# Antibody Fv variants against an HTH hxlR-type domain-containing protein

Target, an HTH hxlR-type domain-containing protein: MSEALKVSETVDNFSLCPKFSRTFSVLGQKWNGLIIEVLLNEGSQRFKDLAHNVPKCSDRVLVERLKNLEAEGIVNRLTHPNSSLIEYQLTQKGEALRPVMDAVHEFADCWYTAEK

Starting Fv, numbered sequentially along each chain: VH: EVQLVESGGGLVQPGGSLRLSCAASGFTFSDDPMNWVRQAPGKGLEWVGEILDFGDDDTTHYAESVKGRFTISRDDSKNSLYLQMNSLKTEDTAVYYCARLDSEKGSDGSHGLYSDPWGQGTTVTVSS VL: DIVMTQTPLSLSVTPGQPASISCKSSQSLDDSEEYTFLNWVLQKPGQSPQRLIYEASNRDSGVPDRFSGSGSGTDFTLKISRVEAEDVGVYYCMQILDPITFGQGTKLEIK

Folding the sequences together gives this model.
Amino acid sequence: MSEALKVSETVDNFSLCPKFSRTFSVLGQKWNGLIIEVLLNEGSQRFKDLAHNVPKCSDRVLVERLKNLEAEGIVNRLTHPNSSLIEYQLTQKGEALRPVMDAVHEFADCWYTAEK
Amino acid sequence: EVQLVESGGGLVQPGGSLRLSCAASGFTFSDDPMNWVRQAPGKGLEWVGEILDFGDDDTTHYAESVKGRFTISRDDSKNSLYLQMNSLKTEDTAVYYCARLDSEKGSDGSHGLYSDPWGQGTTVTVSS
Amino acid sequence: DIVMTQTPLSLSVTPGQPASISCKSSQSLDDSEEYTFLNWVLQKPGQSPQRLIYEASNRDSGVPDRFSGSGSGTDFTLKISRVEAEDVGVYYCMQILDPITFGQGTKLEIK
């Protein structure tokens, strides 16, 4: 009894995957998920459009989140020759988050009630 | 009714340390970016640093003149912002303000309809 | 860092006359022509700073119509159409794009 239980009780312990942890270091920053969601649903956005669609995010924080998302390869900052237009859009990597955000919506629809 | 009140200033010798506090009232402090700005006697405004969202090193930025010596932190449960100043130099002598420098947006997404007042400042004198 | 350069650094104006303050940034502060990361701040004598203008051209609540901001890219201007005694103080331009820097300030005095 006790000897068999001792062997059995030395089984593997859980360890977080470094790639999963890296992914959540990005998605876990406040506003990043909402910015990605806006870009998934609305396509390319100017800064003003993003600020409007994420109204509780201050402009200073939004600037830094967009820099971080660009550095992570999730967002492109597009400039245009002969124009002052600057747009933000998802990269191929950013678009790959669509199934993840869909799952987030499924969770939200199941567990939260919409407010008027 | 929104107020920011700085405290903790005083006289300190070069190489010394001092901790400044900023108490917020009239609003919920959490998740708002906060800043320290200083003004040396007879000089202009100099940005010292910011803390974005939540108090950890990954979300703080500092002016080059204070990097490595000053640390910004916040305690959202106390509606308080802190500036830890180490290895103080005579050129750190200034009035120190806390402020939200970014415009707070209205519920309709408009910018800059109201901005918080700056605090009144707390004086730090670094002198032998 | 984005360097903000103001001219003039001092300005003496007869009451009722216009005043103009220039601010230049070392890099563009525009996201597009519709959004600019440039504010103007006034510090009156013995007071804490207060914002006057946001997004280069929008007056804060309670700021008189005689104040106007203009410009885009790297060149910005604050104008006071008719200076009054209460307008004395130091005016700063300020960028919030990366991360935050102030101009040197322009001291406005009454002749």

All structures, and the effects of all replacements, were predicted by computation rather than measured.

Trial 1. Predicted binding after light-chain D30I/I100L moved neither up nor down relative to the starting design, which remained the parent. Asp30 in CDR-L1 had only grazed target Ile86, and Ile100 in CDR-L3 had only grazed target Arg60. Neither new side chain made a steady contact, so little seemed to be at stake.

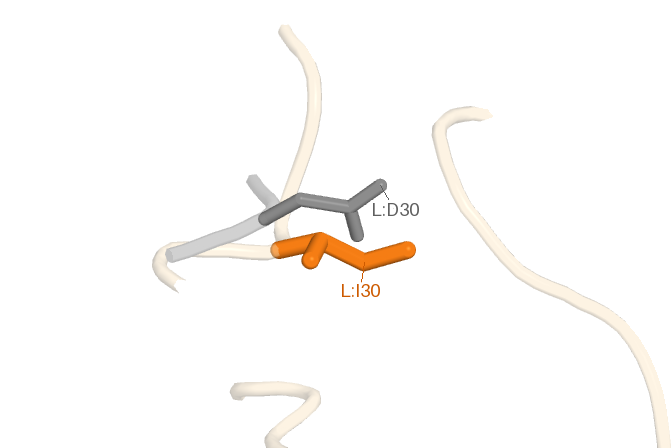
Light-chain D30I, with the old side chain gray and the new one orange; target residues, blue in close-ups, are too distant to appear here. Each close-up shows one of several predicted models, with close polar atoms joined by dashes; the description keeps to bonds found in a majority of the models.

Trial 2. Against the parent, heavy-chain G109S with light-chain D98Y likely lost on binding. Gly109 in CDR-H3 had hardly reached the target, while Asp98 in CDR-L3 had formed a salt bridge with target Lys67, close to target Glu64. Losing that bridge was a plausible cost, but the variant could not be placed confidently, leaving its contacts unknown.

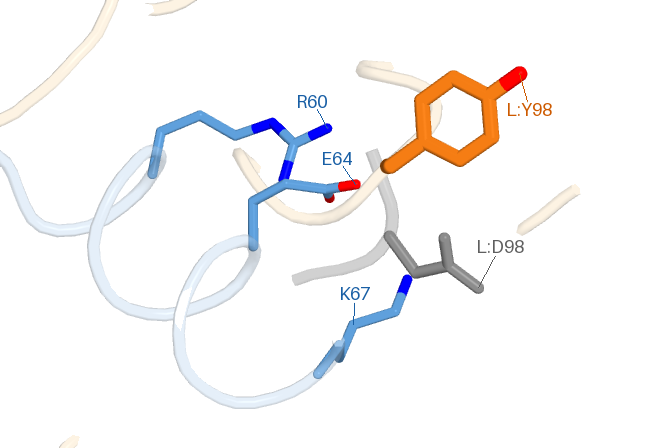
Light-chain D98Y with target Arg60, Glu64 and Lys67.

Trial 3. No effect on affinity was expected from heavy-chain G109R, and the parent stayed. The glycine had brushed target His52 and Pro55, and the arginine found no lasting partner. Tolerance of so large a side chain here suggested that light-chain D98Y had been the costly part of the previous trial.

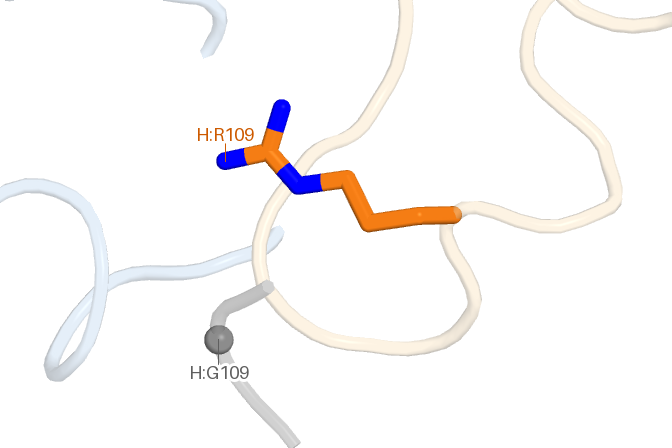
Heavy-chain G109R, with the old binder overlaid on the new pose and no target residue near enough to draw.

Trial 4. Judged against the parent, light-chain E34D/I96Y conferred improved predicted binding and was carried forward. In CDR-L1, the shorter Asp34 kept the salt bridge to target Arg46 and added packing and a backbone hydrogen bond to target Lys48. In CDR-L3, Tyr96 hydrogen-bonded through its backbone to target Arg60, which Ile96 had scarcely touched. Light-chain Ser32 and Leu97 also gained contacts with target Arg46 and Lys67, respectively. Either replacement could have driven the gain.

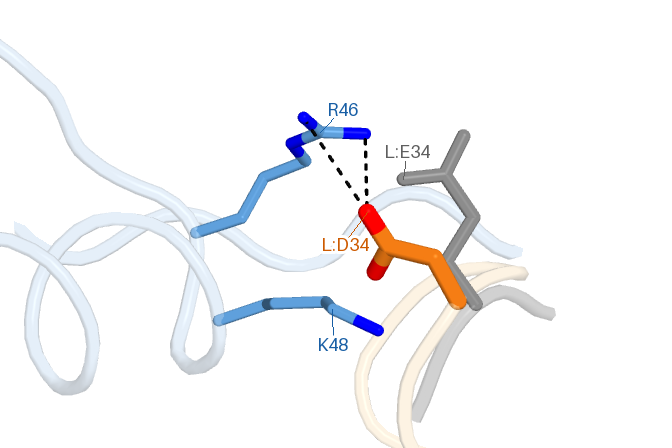
Light-chain E34D with target Arg46 and Lys48.

Trial 5. Modelled binding with light-chain D31L/P99W worsened sharply. Asp31 in CDR-L1 had packed against target Phe47 and hydrogen-bonded to its backbone and to target Tyr88. Leucine, similar in size but nonpolar, kept only the packing, and neighboring Ser32 lost its hold on target Arg46 and Ile86. Position 99 in CDR-L3 stayed marginal to target Arg60, although the bulky tryptophan may have contributed.

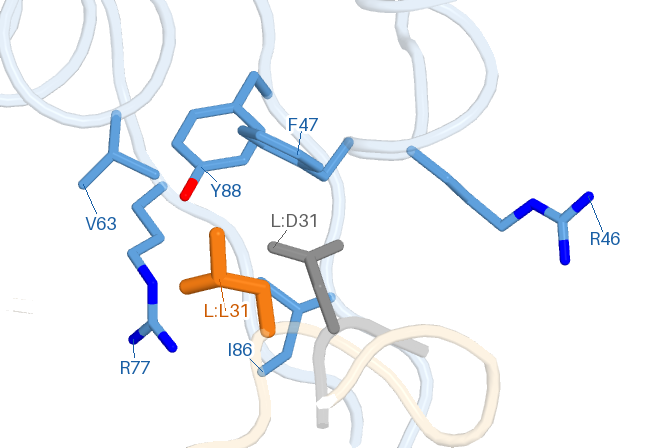
Light-chain D31L with target residues including Phe47, Ile86 and Tyr88.

Trial 6. For binding to the target, light-chain D34G/Y35G was predicted to be strongly detrimental. Asp34 had engaged target Arg46 and Lys48, while Tyr35 had lain against target Phe47 and Asp59 and hydrogen-bonded to the latter. The glycines kept none of this and probably loosened CDR-L1. A hydrogen bond gained between heavy-chain His111 and target Asp59 did not compensate.

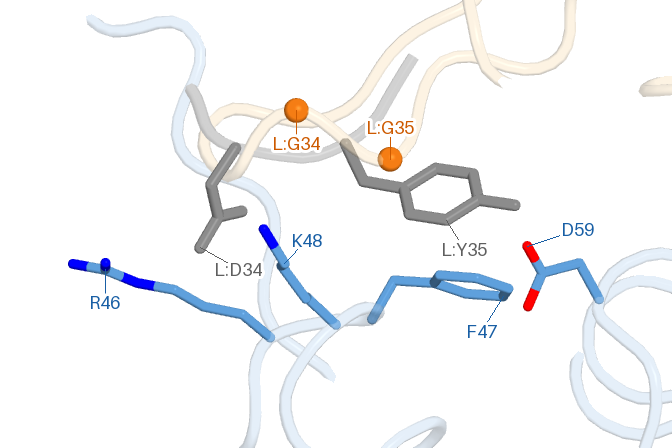
Light-chain D34G/Y35G with target Arg46, Phe47, Lys48 and Asp59.

Trial 7. After light-chain D31I, computed binding moved far below that of the parent. Isoleucine still rested on target Phe47 but could form neither of the aspartate's hydrogen bonds. Light-chain Ser32 again let go of target Arg46 and Ile86, and light-chain Leu97 lost its backbone bond to target Arg60. This lone replacement suggested that Asp31 both bound the target and positioned its neighbors.

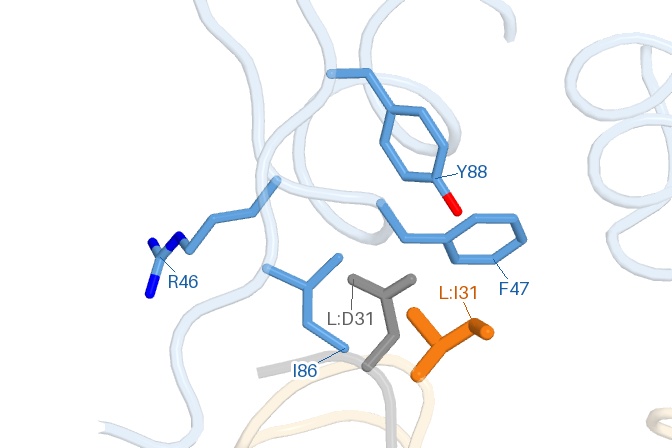
Light-chain D31I with target Arg46, Phe47, Ile86 and Tyr88.

Trial 8. Light-chain S32Y/Y35I likely lost to the parent on binding. Ser32 had fitted against target Arg46 and Leu85 and bonded to the Ile86 backbone, whereas the much larger tyrosine lay against target Lys67 and Arg77. Ile35 preserved packing but had no hydroxyl for target Asp59. Light-chain Asp31 also lost its contacts with target Phe47, consistent with a displaced loop.

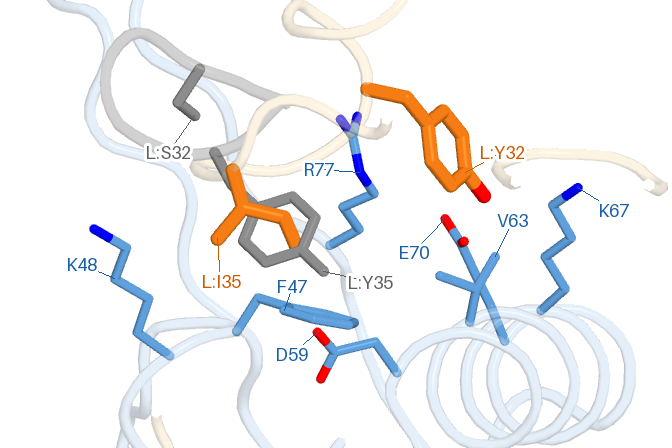
Light-chain S32Y/Y35I, with the old binder overlaid on the new pose, near target Phe47, Asp59, Lys67 and Arg77.

Trial 9. The expected effect of light-chain D31S/Y35I on affinity was severely detrimental. The short Ser31 only skimmed target Arg77 and Ile86, giving up Phe47 and Tyr88. Ile35 touched target Phe47 and Lys48 but no longer Asp59, whose backbone also lost a bond from heavy-chain Asp102. Removing two polar anchors together probably accounted for the drop.

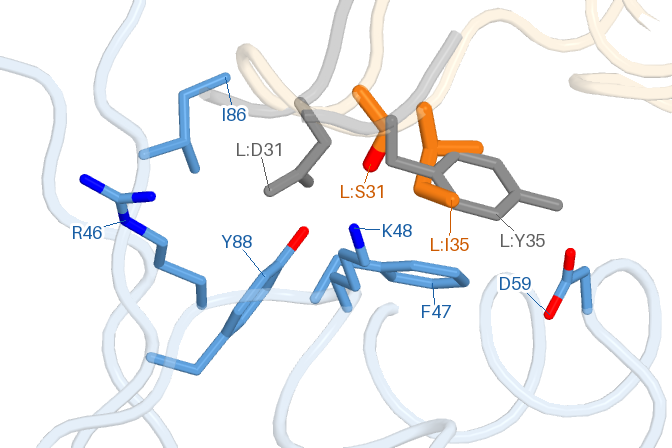
Light-chain D31S/Y35I with target residues including Phe47, Asp59 and Tyr88.

Trial 10. Compared with the parent, light-chain D31F/F37W conferred diminished binding in the prediction. Both CDR-L1 rings packed more widely: Phe31 against target Phe47, Val63 and Tyr88, and Trp37 against target Asp59 and Arg60 as well as the original Phe47 and Val63. However, the original hydrogen bonds of light-chain Asp31 and Ser32 disappeared. The added surface, and a new backbone bond to target Arg77, apparently could not replace them.

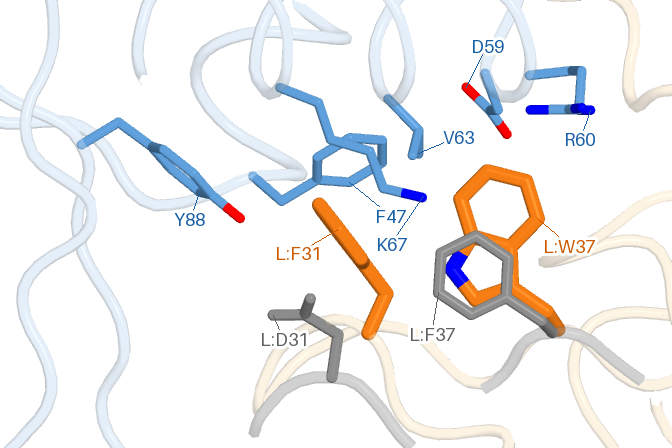
Light-chain D31F/F37W, with the old binder overlaid on the new pose, near target Phe47, Arg60, Val63 and Tyr88.

Trial 11. Predicted binding with light-chain S32N worsened. Like serine, asparagine sat against target Arg46 and Leu85 and hydrogen-bonded to the Ile86 backbone, and it added packing against Ile86. The contacts did not explain the decline.

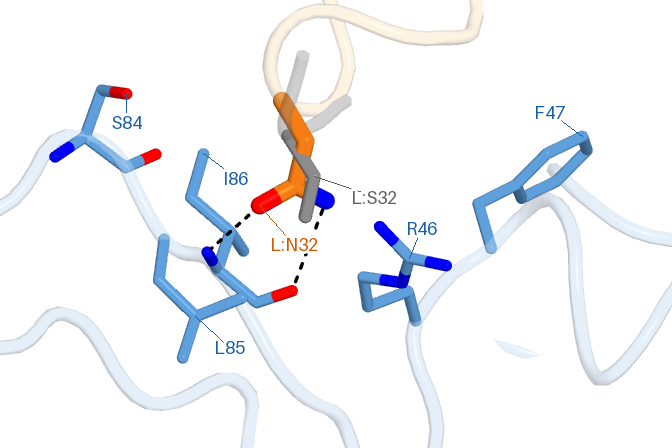
Light-chain S32N with target residues including Arg46, Leu85 and Ile86.

Trial 12. For modelled binding, light-chain Y35E was highly detrimental. Glutamate packed against target Phe47 and Lys48, but put a negative charge beside target Asp59, where tyrosine had supplied a hydrogen bond. Repulsion and loss of the ring were the likely causes. Light-chain Asp31 and Ser32 also lost their bonds to the target backbone, although Asp31 gained a salt bridge to target Arg77.

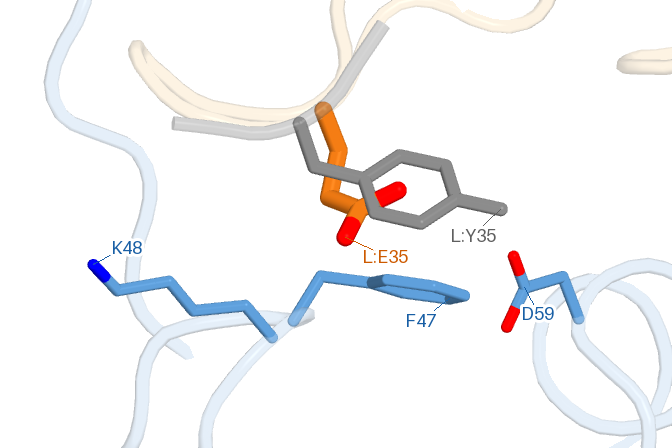
Light-chain Y35E with target Phe47, Lys48 and Asp59.

Trial 13. Relative to the parent, predicted binding after light-chain Y35P/Y96W moved steeply downward. Pro35 retained only target Phe47, and Trp96 exchanged a backbone bond to target Arg60 for packing against Asp59. The whole pose shifted, and light-chain Asp31 came away from target Phe47 and Tyr88. Proline's constrained backbone may have distorted CDR-L1, but its effect could not be separated from the tryptophan's.

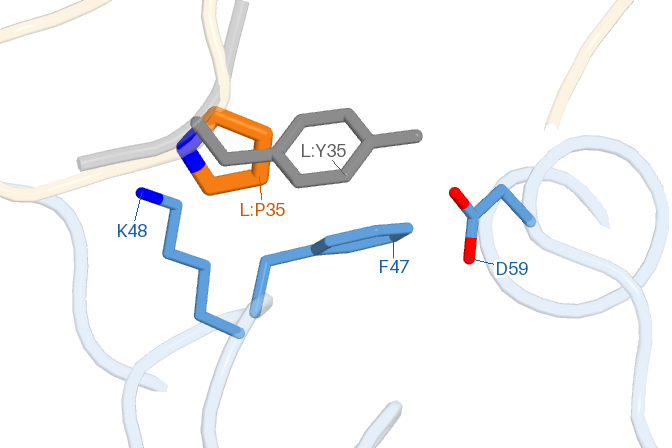
Light-chain Y35P with target Phe47, Lys48 and Asp59.

Trial 14. Against the parent, light-chain D31N/P99D likely lost on binding. Asn31 kept the hydrogen bond to target Tyr88 and added one to Arg77, but left Phe47, while light-chain Ser32 lost its bond to target Ile86. Asp99 turned a glancing contact with target Arg60 into a salt bridge. The net loss hinted that even a neutral amide was an imperfect substitute for Asp31, though Asp99 may have carried its own cost.

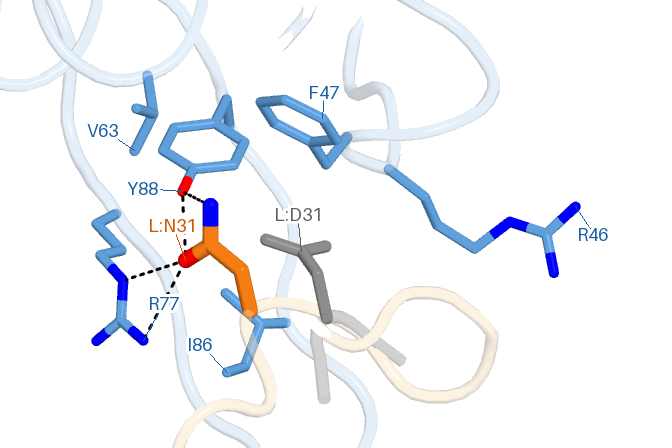
Light-chain D31N with target residues including Phe47, Arg77 and Tyr88.

Trial 15. The expected effect of light-chain E33D on affinity was beneficial, and this variant became the parent. Glu33 in CDR-L1 had only brushed target Ser84, and Asp33 lightly touched both Ser84 and Arg46. The shorter acid may have sat better beside the arginine, but such faint contacts offered no firm explanation.

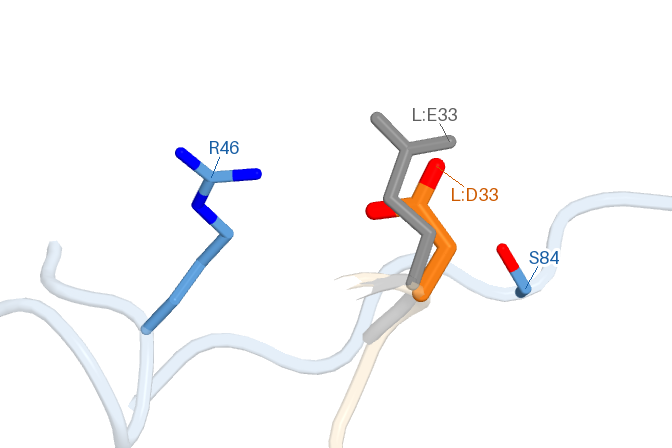
Light-chain E33D with target Arg46 and Ser84.

Trial 16. Judged against that parent, heavy-chain D56I with light-chain I100P conferred improved computed binding and was kept. In CDR-H2, Ile56 gave up a hydrogen bond to target Gln29 and just reached Gly28. Pro100 grazed target Arg60, where Ile100 had held no steady contact. Elsewhere, heavy-chain Lys105 gained contacts with target Pro55 and the Cys57 backbone, and light-chain Tyr96 packed against target Arg60. The benefit may therefore have been indirect, and neither replacement could be credited alone.

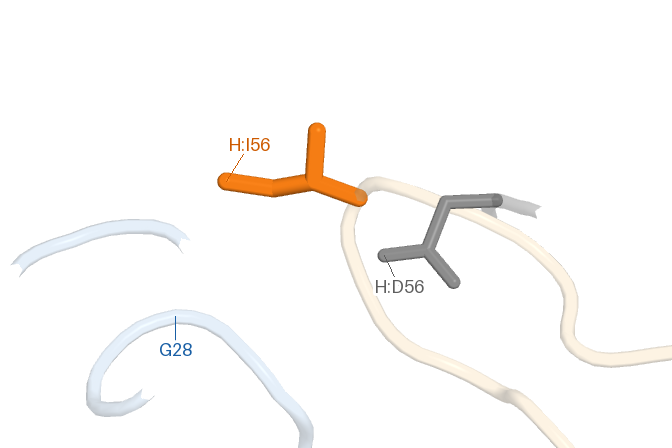
Heavy-chain D56I, with the old binder overlaid on the new pose, near target Gly28.

The best design overall combined heavy-chain D56I with light-chain E33D/E34D/I96Y/I100P and was predicted to bind far better than the start, with a confidently modelled interface.

Final sequence: VH: EVQLVESGGGLVQPGGSLRLSCAASGFTFSDDPMNWVRQAPGKGLEWVGEILDFGIDDTTHYAESVKGRFTISRDDSKNSLYLQMNSLKTEDTAVYYCARLDSEKGSDGSHGLYSDPWGQGTTVTVSS VL: DIVMTQTPLSLSVTPGQPASISCKSSQSLDDSDDYTFLNWVLQKPGQSPQRLIYEASNRDSGVPDRFSGSGSGTDFTLKISRVEAEDVGVYYCMQYLDPPTFGQGTKLEIK

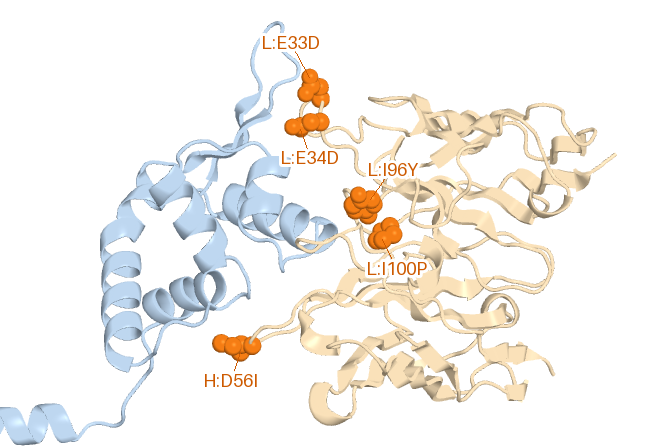
The final complex, with the target pale blue, the binder pale orange and side chains that differ from the start as orange spheres.

In the light chain, the predictions favored a CDR-L1 that combined packing around target Phe47 with specific polar contacts: Asp31 for target Tyr88, a small Ser32 for the target Ile86 backbone, and Tyr35 for its ring and its hydrogen bond to target Asp59. Short acids at light-chain positions 33 and 34 suited the basic patch at target Arg46 and Lys48, although Asp34 was introduced only alongside Tyr96. In CDR-L3, Tyr96, Leu97 and Asp98 held target Arg60 and Lys67 through packing, backbone bonds and a salt bridge.

The heavy chain supplied complementary charges, pairing its Asp31, Glu50, Asp53 and Lys105 with target Lys30, Arg60, Arg65 and Asp59, respectively, while its Pro33 and Leu52 covered target Val61. These positions were never varied, so their importance rested on the modelled contacts alone.

The predictions tolerated change at peripheral sites such as light-chain 30 and heavy-chain 109. They disfavored hydrophobic replacements for light-chain Asp31, larger residues at light-chain 32, and every design lacking light-chain Tyr35, including one with an acid facing target Asp59. Extra bulk that cost CDR-L1 its hydrogen bonds was consistently predicted to be a poor trade.